How can a binder cover an oily patch without burying the charges around it unpaired? That is the problem posed by the Hpt domain-containing protein from Micrococcaceae, whose helices present leucine, isoleucine, methionine and phenylalanine among acidic and basic side chains.

Target sequence: MPLVDATVLEELEDELAGSGLAQRFARDYTAMWDQRYTRLAAAVESQDRASALDAVISLKITSAMVGGLRLAKLAELLEAVIRRGDFGEGQLLMGRVAEDGGQTVSELQATYILEND

Starting nanobody (VHH): EVQLLESGGGEVQPGGSLRLSCAASGSTSGNVRMSWYRQAPGKQREWVSTIILNIYIYYAESVKGRFTISRDNAKNTLYLQMSSLRAEDTAVYYCARGFLDTSRGFTFYDYWGQGTLVTVKP

Backbone model:
């Protein structure tokens, strides 16, 4: 079962009257993934609560907007863990974030980026 | 509940500039998609610009290079700096906010402002 719900980006494109915004956002999301992941991972490892919250909330929002709903749900779980200061559990969840993030990026590339080069 | 209030509209000559503001209030401000739309009399509402997380910024081709969207998170205010204004920019300008619910997916533009009129004299 795919991690990306294509109807999310389809609805965005429909609302914006075929502006190409959904495709541009998917492209920007995949291009920013490594930087976004690295910032979150470093903040969790250093137990920097403020930076980790900023990074995970950004991950949650952008993943939801690109249709990566499983990753967005995982980010929501990680956000709760960080808020209560459980960086041990946070570190464990980072492995799932890396895995689901990679799958999400791969699906977006296959659907929205490679087909439109 | 989110409330959006636009201001900064008015009359301006062709080639002039205006800055529109959209003050947002409510519990979900600051972390969502925000947009400007405009509607000329008798026409459908037209997308103008979108900003996401102060990072991803997009413009309609008709305004690219002349309009700049920005956001001040401390003031919870969205801006649209308009320059090189033309008669076809005459419209009521609206700001809009997209609702985020990660459990049910993303829903679009649940909150709209009342609008601010921009008139560019012919």
């Amino acid at each position: 079962m795919p991690l990306v719900d294509a109807t999310v980006l389809e609805e965005l494109e429909d609302e914006l009257a075929g502006s190409g915004l959904a495709q541009r956002f998917a492209r920007d999301y995949t291009a920013m993934w490594d930087q976004r992941y690295t910032r979150l991972a470093a903040a969790v490892e250093s137990q920097d609560r403020a930076s980790a919250l900023d990074a995970v909330i950004s991950l949650k929002i952008t993943s939801a907007m690109v249709g990566g709903l499983r990753l967005a749900k995982l980010a929501e779980l990680l956000e709760a863990v960080i808020r209560r200061g459980d960086f041990g559990e946070g570190q464990l969840l980072m492995g799932r974030v890396a895995e689901d993030g990679g799958q999400t990026v791969s699906e977006l590339q296959a659907t929205y980026i490679l087909e439109n080069d | 509940e989110v409330q959006l209030l636009e201001s900064g509209g008015g009359e301006v000559q062709p080639g002039g500039s205006l800055r529109l503001s959209c003050a947002a209030s409510g519990s979900t401000s600051g972390n969502v998609r925000m947009s400007w739309y405009r509607q000329a009399p008798g026409k459908q509402r037209e997308w103008v610009s979108t900003i996401i997380l102060n990072i991803y910024i997009y413009y309609a081709e008709s305004v690219k290079g002349r309009f700049t969207i920005s956001r001040d998170n401390a003031k919870n205010t969205l801006y649209l700096q308009m320059s090189s204004l033309r008669a076809e920019d005459t419209a009521v300008y609206y700001c809009a906010r997209g609702f985020l619910d990660t459990s049910r997916g993303f829903t679009f533009y649940d909150y709209w402002g009342q609008g601010t009129l921009v008139t560019v004299k012919p």

Every verdict on binding here is a computed estimate, and the structures too are predicted rather than measured. Residues are numbered sequentially along each chain, not by an antibody scheme. Each variant is compared with the parent sequence, the best design so far.

## Position 102

What happens on changing the binder's threonine 102 to alanine, where CDR3 rests on target Lys60 and Ala64?

The modelled interface deteriorates, and no reliable pose emerges. Alanine may be too short to maintain those contacts.

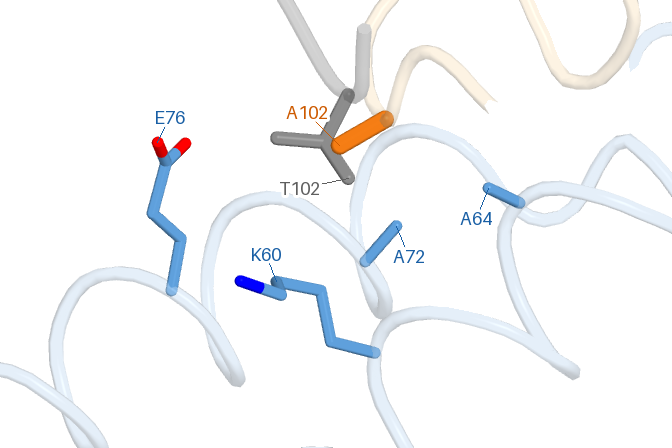
Threonine 102 to alanine near target Lys60 and Ala64, with the old side chain gray, the new one orange and target residues blue. Dashes in these pictures mark polar contacts in a single prediction; only those that persist from model to model count as bonds in the text.

## Position 108

CDR3 also meets target Glu11, Leu12 and Glu15 through a phenylalanine. How does phenylalanine 108 to lysine fare?

The prediction is about level, so the parent sequence stays. Lysine finds no lasting partner, while binder Leu100 gains target Ala64 and binder Thr50 loses target Leu21. The ring seems dispensable.

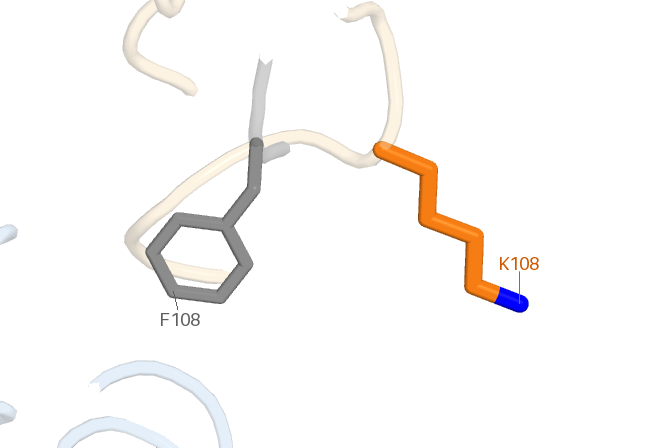
Phenylalanine 108 to lysine, with the old binder overlaid on the new pose.

## Positions 102 and 110

What about threonine 102 to serine, against target Lys60 and Ala64, with aspartate 110 to glutamate at a CDR3 position lacking stable contacts?

The calculation disfavors the pair and cannot place the binder confidently. Threonine's lost methyl may matter, though neither mutation is tested alone.

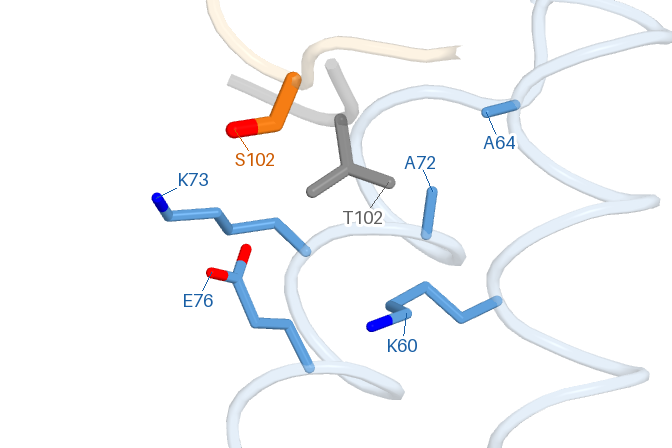
Threonine 102 to serine near target Lys60 and Ala64.

## Positions 53 and 105

In CDR2, Leu53 lies against target Ile61, while CDR3's Gly105 grazes target Leu69. What follows from leucine 53 to arginine with glycine 105 to tyrosine?

The modelled interface deteriorates sharply, leaving no dependable pose. Charge beside a hydrophobic residue or bulk in the loop could be responsible.

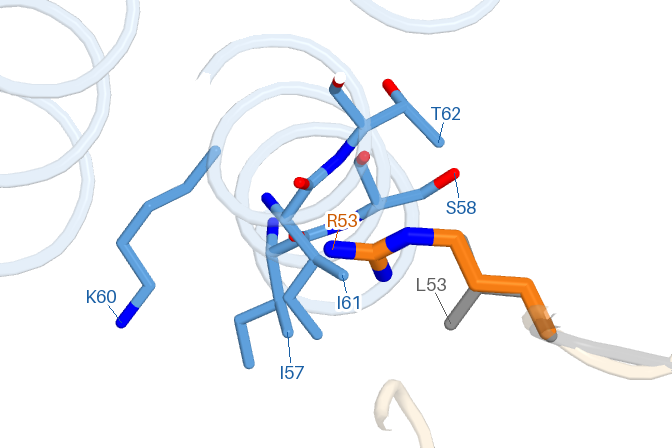
Leucine 53 to arginine, overlaid on the earlier pose near target Lys60 and Ile61.

## Position 56

CDR2's Tyr56 nestles against target Phe25, Asp28 and Met32 and hydrogen-bonds to Arg36. How is tyrosine 56 to arginine received?

It is strongly disfavored by the calculation, and its placement is uncertain. Arginine probably sacrifices ring packing while bringing positive charge near target Arg36.

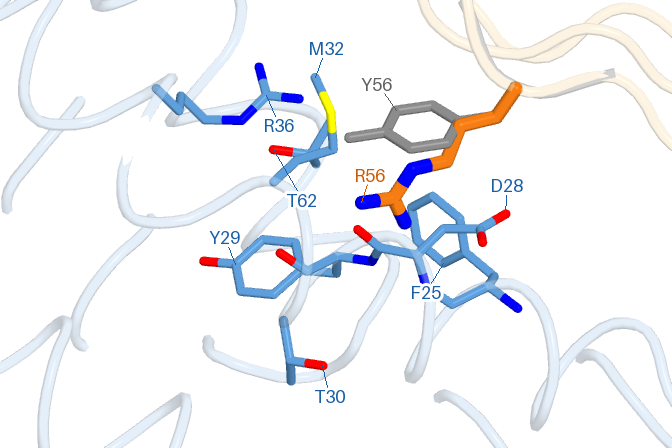
Tyrosine 56 to arginine, overlaid on the earlier pose near target Phe25 and Arg36.

## Position 56

And tyrosine 56 to lysine, among the same target residues, including acidic Asp28?

Again the modelled interface deteriorates greatly, with no trustworthy pose. Any attraction to Asp28 apparently fails to compensate for the ring.

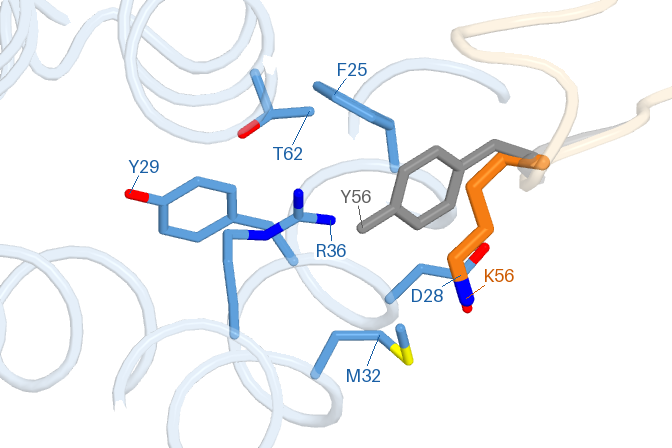
Tyrosine 56 to lysine, overlaid on the earlier pose near target Asp28 and Arg36.

## Positions 53 and 106

What comes of leucine 53 to serine with phenylalanine 106 to isoleucine, where CDR2 touches target Ile61 and CDR3 touches target Met65?

This variant is disfavored by the calculation, and its contacts are unresolved. Both mutations shrink hydrophobic side chains, so either could leave the patch less well covered.

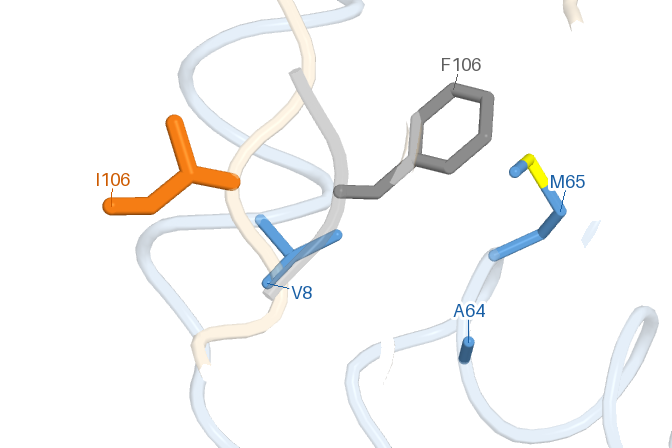
Phenylalanine 106 to isoleucine near target Ala64 and Met65.

## Position 58

Tyr58 of CDR2 leans on target Leu21 and Arg24 and hydrogen-bonds to Asp28. What does tyrosine 58 to glutamate do?

The modelled interface deteriorates and yields no clear pose. Glutamate could pair with Arg24, but it likely loses packing and repels Asp28.

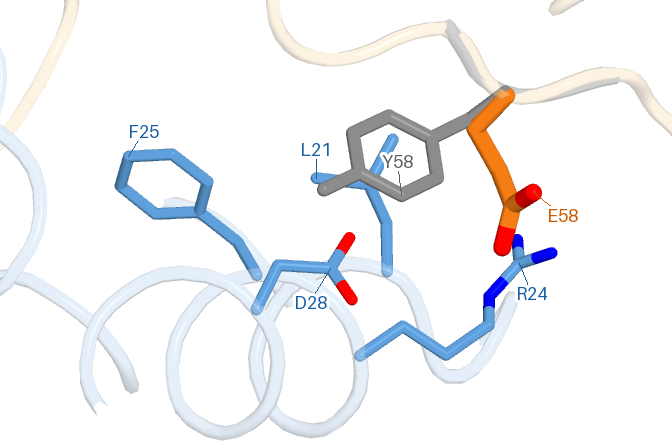
Tyrosine 58 to glutamate, overlaid on the earlier pose near target Arg24 and Asp28.

## Position 56

How does tyrosine 56 to threonine, a smaller hydroxyl-bearing residue, suit the site beside target Phe25 and Arg36?

The calculation disfavors it, without settling on a pose. Threonine probably cannot span the space the ring fills.

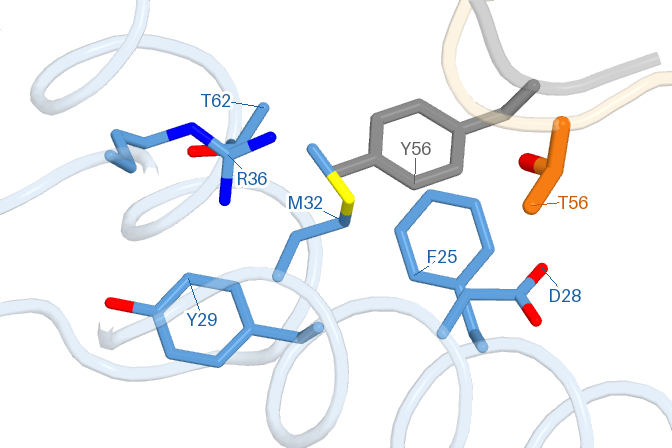
Tyrosine 56 to threonine near target Phe25 and Arg36.

## Position 58

What if the ring against target Leu21, Arg24 and Asp28 grows, through tyrosine 58 to tryptophan?

The modelled interface deteriorates, and the binder's position becomes doubtful. Tyrosine's particular shape and its hydroxyl bond to Asp28 may both count.

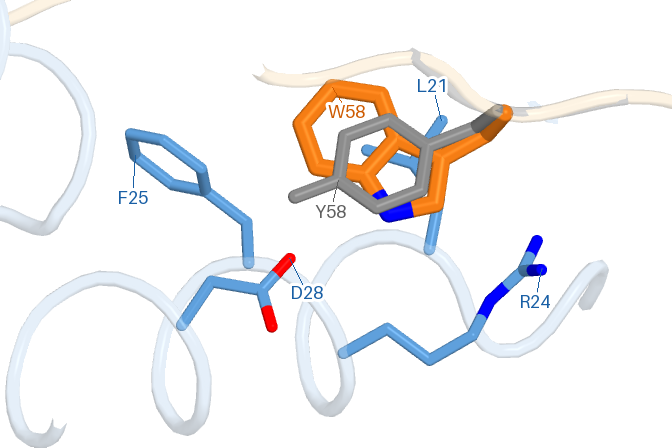
Tyrosine 58 to tryptophan, overlaid on the earlier pose near target Leu21 and Asp28.

## Position 56

Where the binder's hydroxyl meets target Arg36, what is the effect of tyrosine 56 to glutamate?

It is disfavored by the calculation, with no firm pose. A charge complementary to Arg36 seems a poor substitute for the ring, especially with target Asp28 nearby.

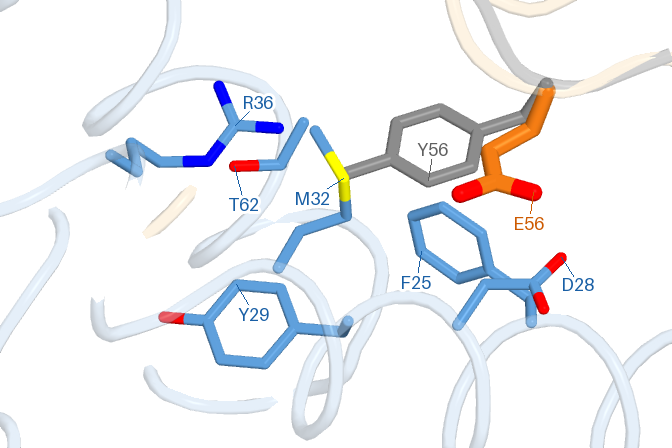
Tyrosine 56 to glutamate, overlaid on the earlier pose near target Asp28 and Arg36.

## Position 33

CDR1's Arg33 rests on target Leu12. How does arginine 33 to methionine compare?

The modelled interface improves, and this variant becomes the parent sequence. Methionine keeps Leu12 and adds target Met65, plausibly because an uncharged, flexible chain suits these oily neighbors. Elsewhere, binder Leu100 gains target Ala64 and binder Thr50 leaves target Leu21.

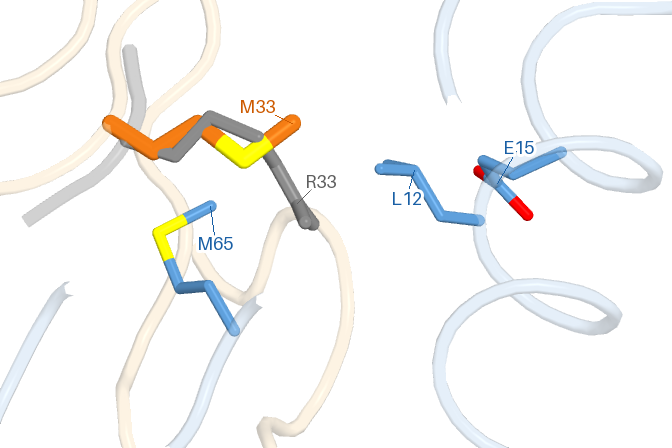
Arginine 33 to methionine near target Leu12 and Met65.

## Position 59

What about tyrosine 59 to tryptophan, where CDR2 only brushes target Arg24?

The calculation is essentially indifferent, and the mutation is not kept. Tryptophan also just skims Arg24, suggesting a peripheral position.

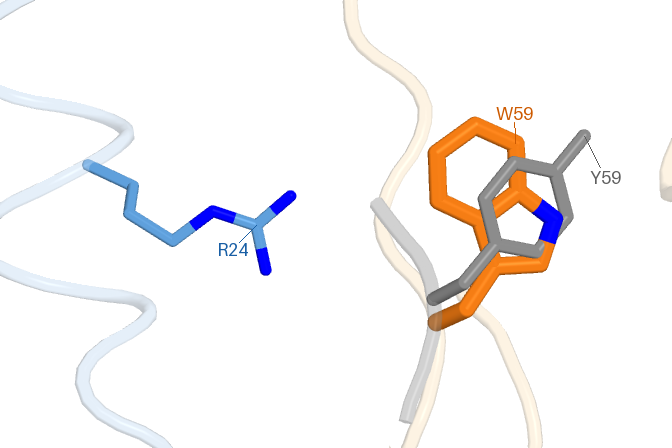
Tyrosine 59 to tryptophan near target Arg24.

## Position 56

How does a branched hydrophobic residue fare beside target Phe25 and Met32, with tyrosine 56 to valine?

The modelled interface deteriorates severely, and no convincing pose remains. Hydrophobicity without the ring's reach and flat face appears insufficient.

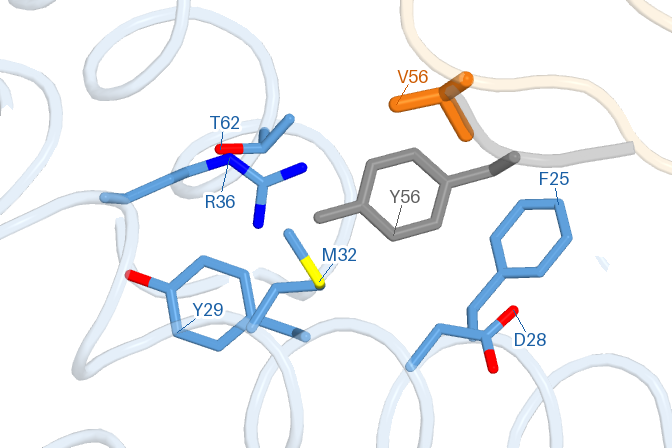
Tyrosine 56 to valine near target Phe25 and Met32.

## Positions 55 and 110

CDR2's Ile55 touches target Met32, while CDR3's Asp110 has no consistent partner. What results from isoleucine 55 to glutamate with aspartate 110 to leucine?

The pair is favored by the calculation, and both are carried forward. Glu55 forms a salt bridge with target Arg36 and a hydrogen bond to Ser58. Leu110 grazes target Glu15, removing a negative charge from its vicinity. Either mutation could explain the gain. Other contacts shift too: binder Val32 takes over target Met65 from binder Phe106, and binder Thr50 regains target Leu21.

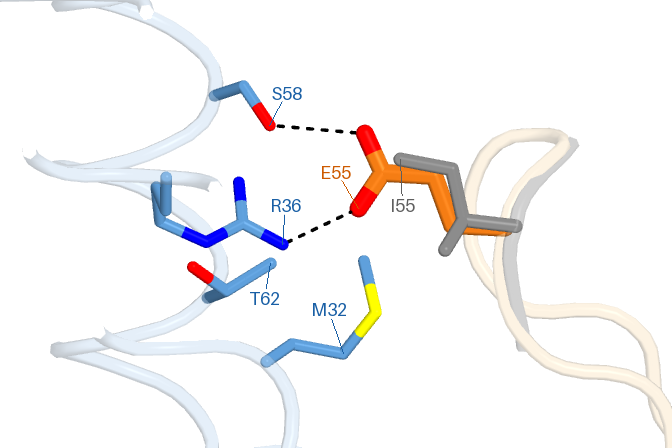
Isoleucine 55 to glutamate near target Met32, Arg36 and Ser58.

## Position 102

Binder Thr102 now only skims target Lys60 and Glu76. What does threonine 102 to glutamate bring?

The modelled interface improves, giving a new parent sequence. Glutamate lies along Lys60 and forms a salt bridge with it, which apparently outweighs repulsion from nearby target Glu76 and Glu79.

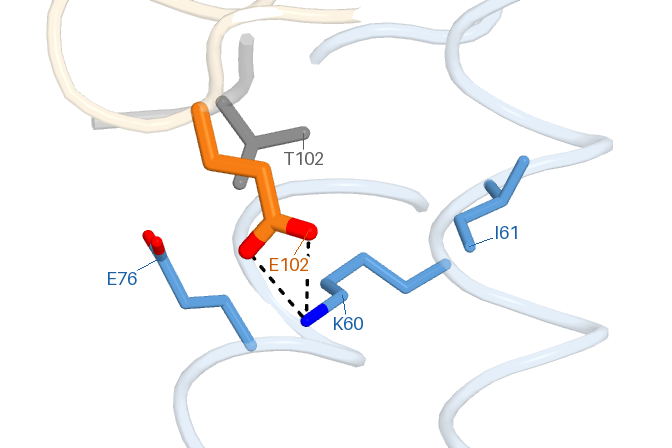
Threonine 102 to glutamate near target Lys60 and Glu76.

## Positions 29 and 56

What happens with serine 29 to phenylalanine, at a CDR1 position without stable contacts, plus tyrosine 56 to glycine, against target Phe25, Asp28 and Arg36?

The calculation heavily disfavors the combination. Neither new residue holds a contact, and binder Met33 loses target Leu12 and Met65, although binder Asn54 reaches target Ser58. The missing ring is the likelier cause, but this variant does not isolate it.

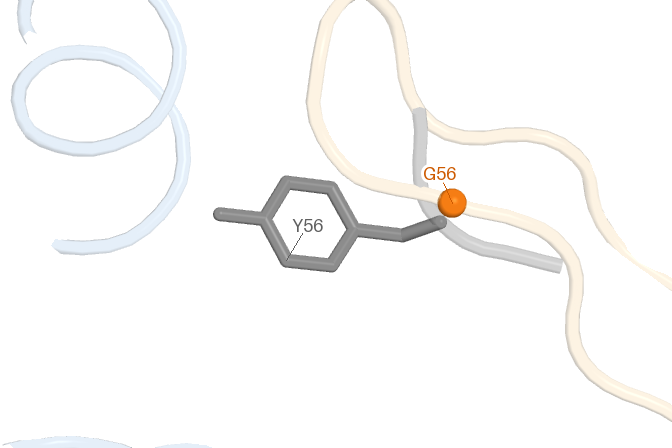
Tyrosine 56 to glycine, with the old binder overlaid on the new pose.

## Position 98

CDR3's Gly98 makes no persistent contact. How does glycine 98 to arginine turn out?

The modelled interface holds about even, so glycine stays. Arginine meets target Leu12 and forms a salt bridge with Glu15, while binder Phe108 moves from Leu12 to target Ala64 and Met65, and binder Leu100 loses Ala64. The gains may merely offset the losses.

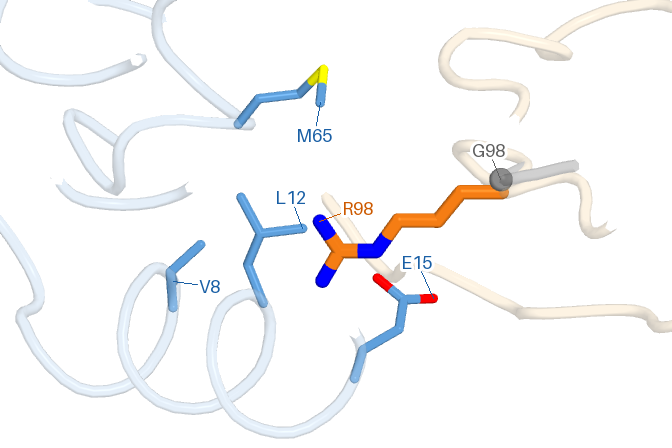
Glycine 98 to arginine near target Leu12 and Glu15.

## Position 56

What about tyrosine 56 to phenylalanine, which keeps the ring against target Phe25 and Asp28 but drops the hydroxyl bonded to Arg36?

The prediction hardly changes, and tyrosine is retained. Phenylalanine sits against target Phe25, Asp28 and Met32, and binder Tyr58 gains Phe25. The ring thus seems to matter more than the hydrogen bond, at least with binder Glu55 available to pair with Arg36.

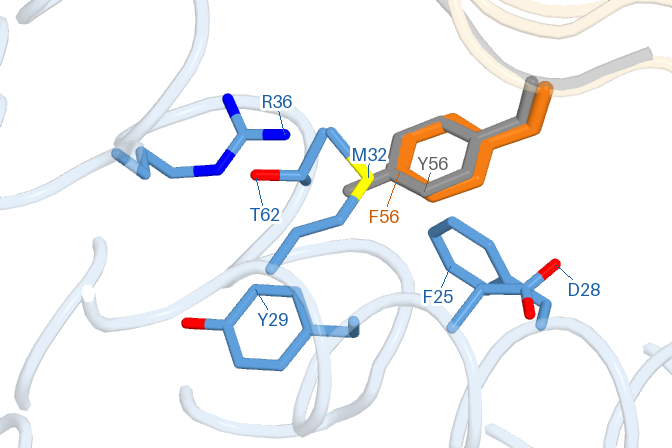
Tyrosine 56 to phenylalanine near target Phe25, Asp28 and Met32.

## What the target asks of a binder

The best design combines arginine 33 to methionine, isoleucine 55 to glutamate, threonine 102 to glutamate and aspartate 110 to leucine. The calculation greatly favors it over the start, though its predicted interface is only moderately confident.

Final sequence: EVQLLESGGGEVQPGGSLRLSCAASGSTSGNVMMSWYRQAPGKQREWVSTIILNEYIYYAESVKGRFTISRDNAKNTLYLQMSSLRAEDTAVYYCARGFLDESRGFTFYLYWGQGTLVTVKP

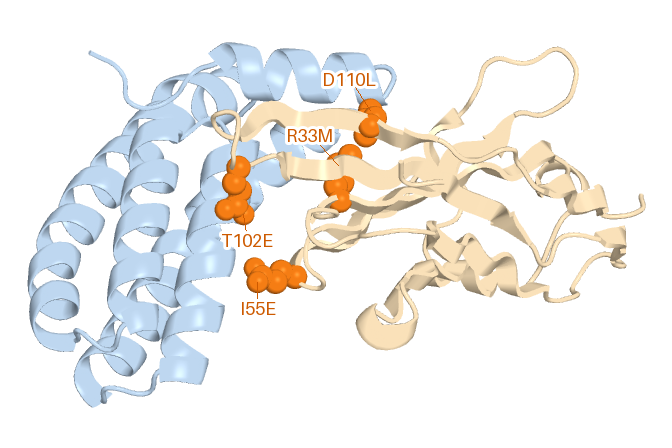
The final complex, with the target pale blue, the binder pale orange and mutated side chains as orange spheres.

The predictions favor an aromatic core in CDR2: tyrosine or phenylalanine at 56 against target Phe25, and tyrosine at 58 bonded to target Asp28. They also favor methionine at 33, over target Leu12 and Met65. Binder Ile52, Leu53, Leu100 and Phe106 add hydrophobic cover, though their individual contributions are untested.

At the rim, the preferred design pairs glutamate at 102 with target Lys60 and glutamate at 55 with target Arg36, the latter supported only together with leucine at 110. An extra salt bridge is no guarantee, as arginine at 98 shows. The calculations argue against nonaromatic residues at 56, glutamate or tryptophan at 58, and shortening the side chain at 102.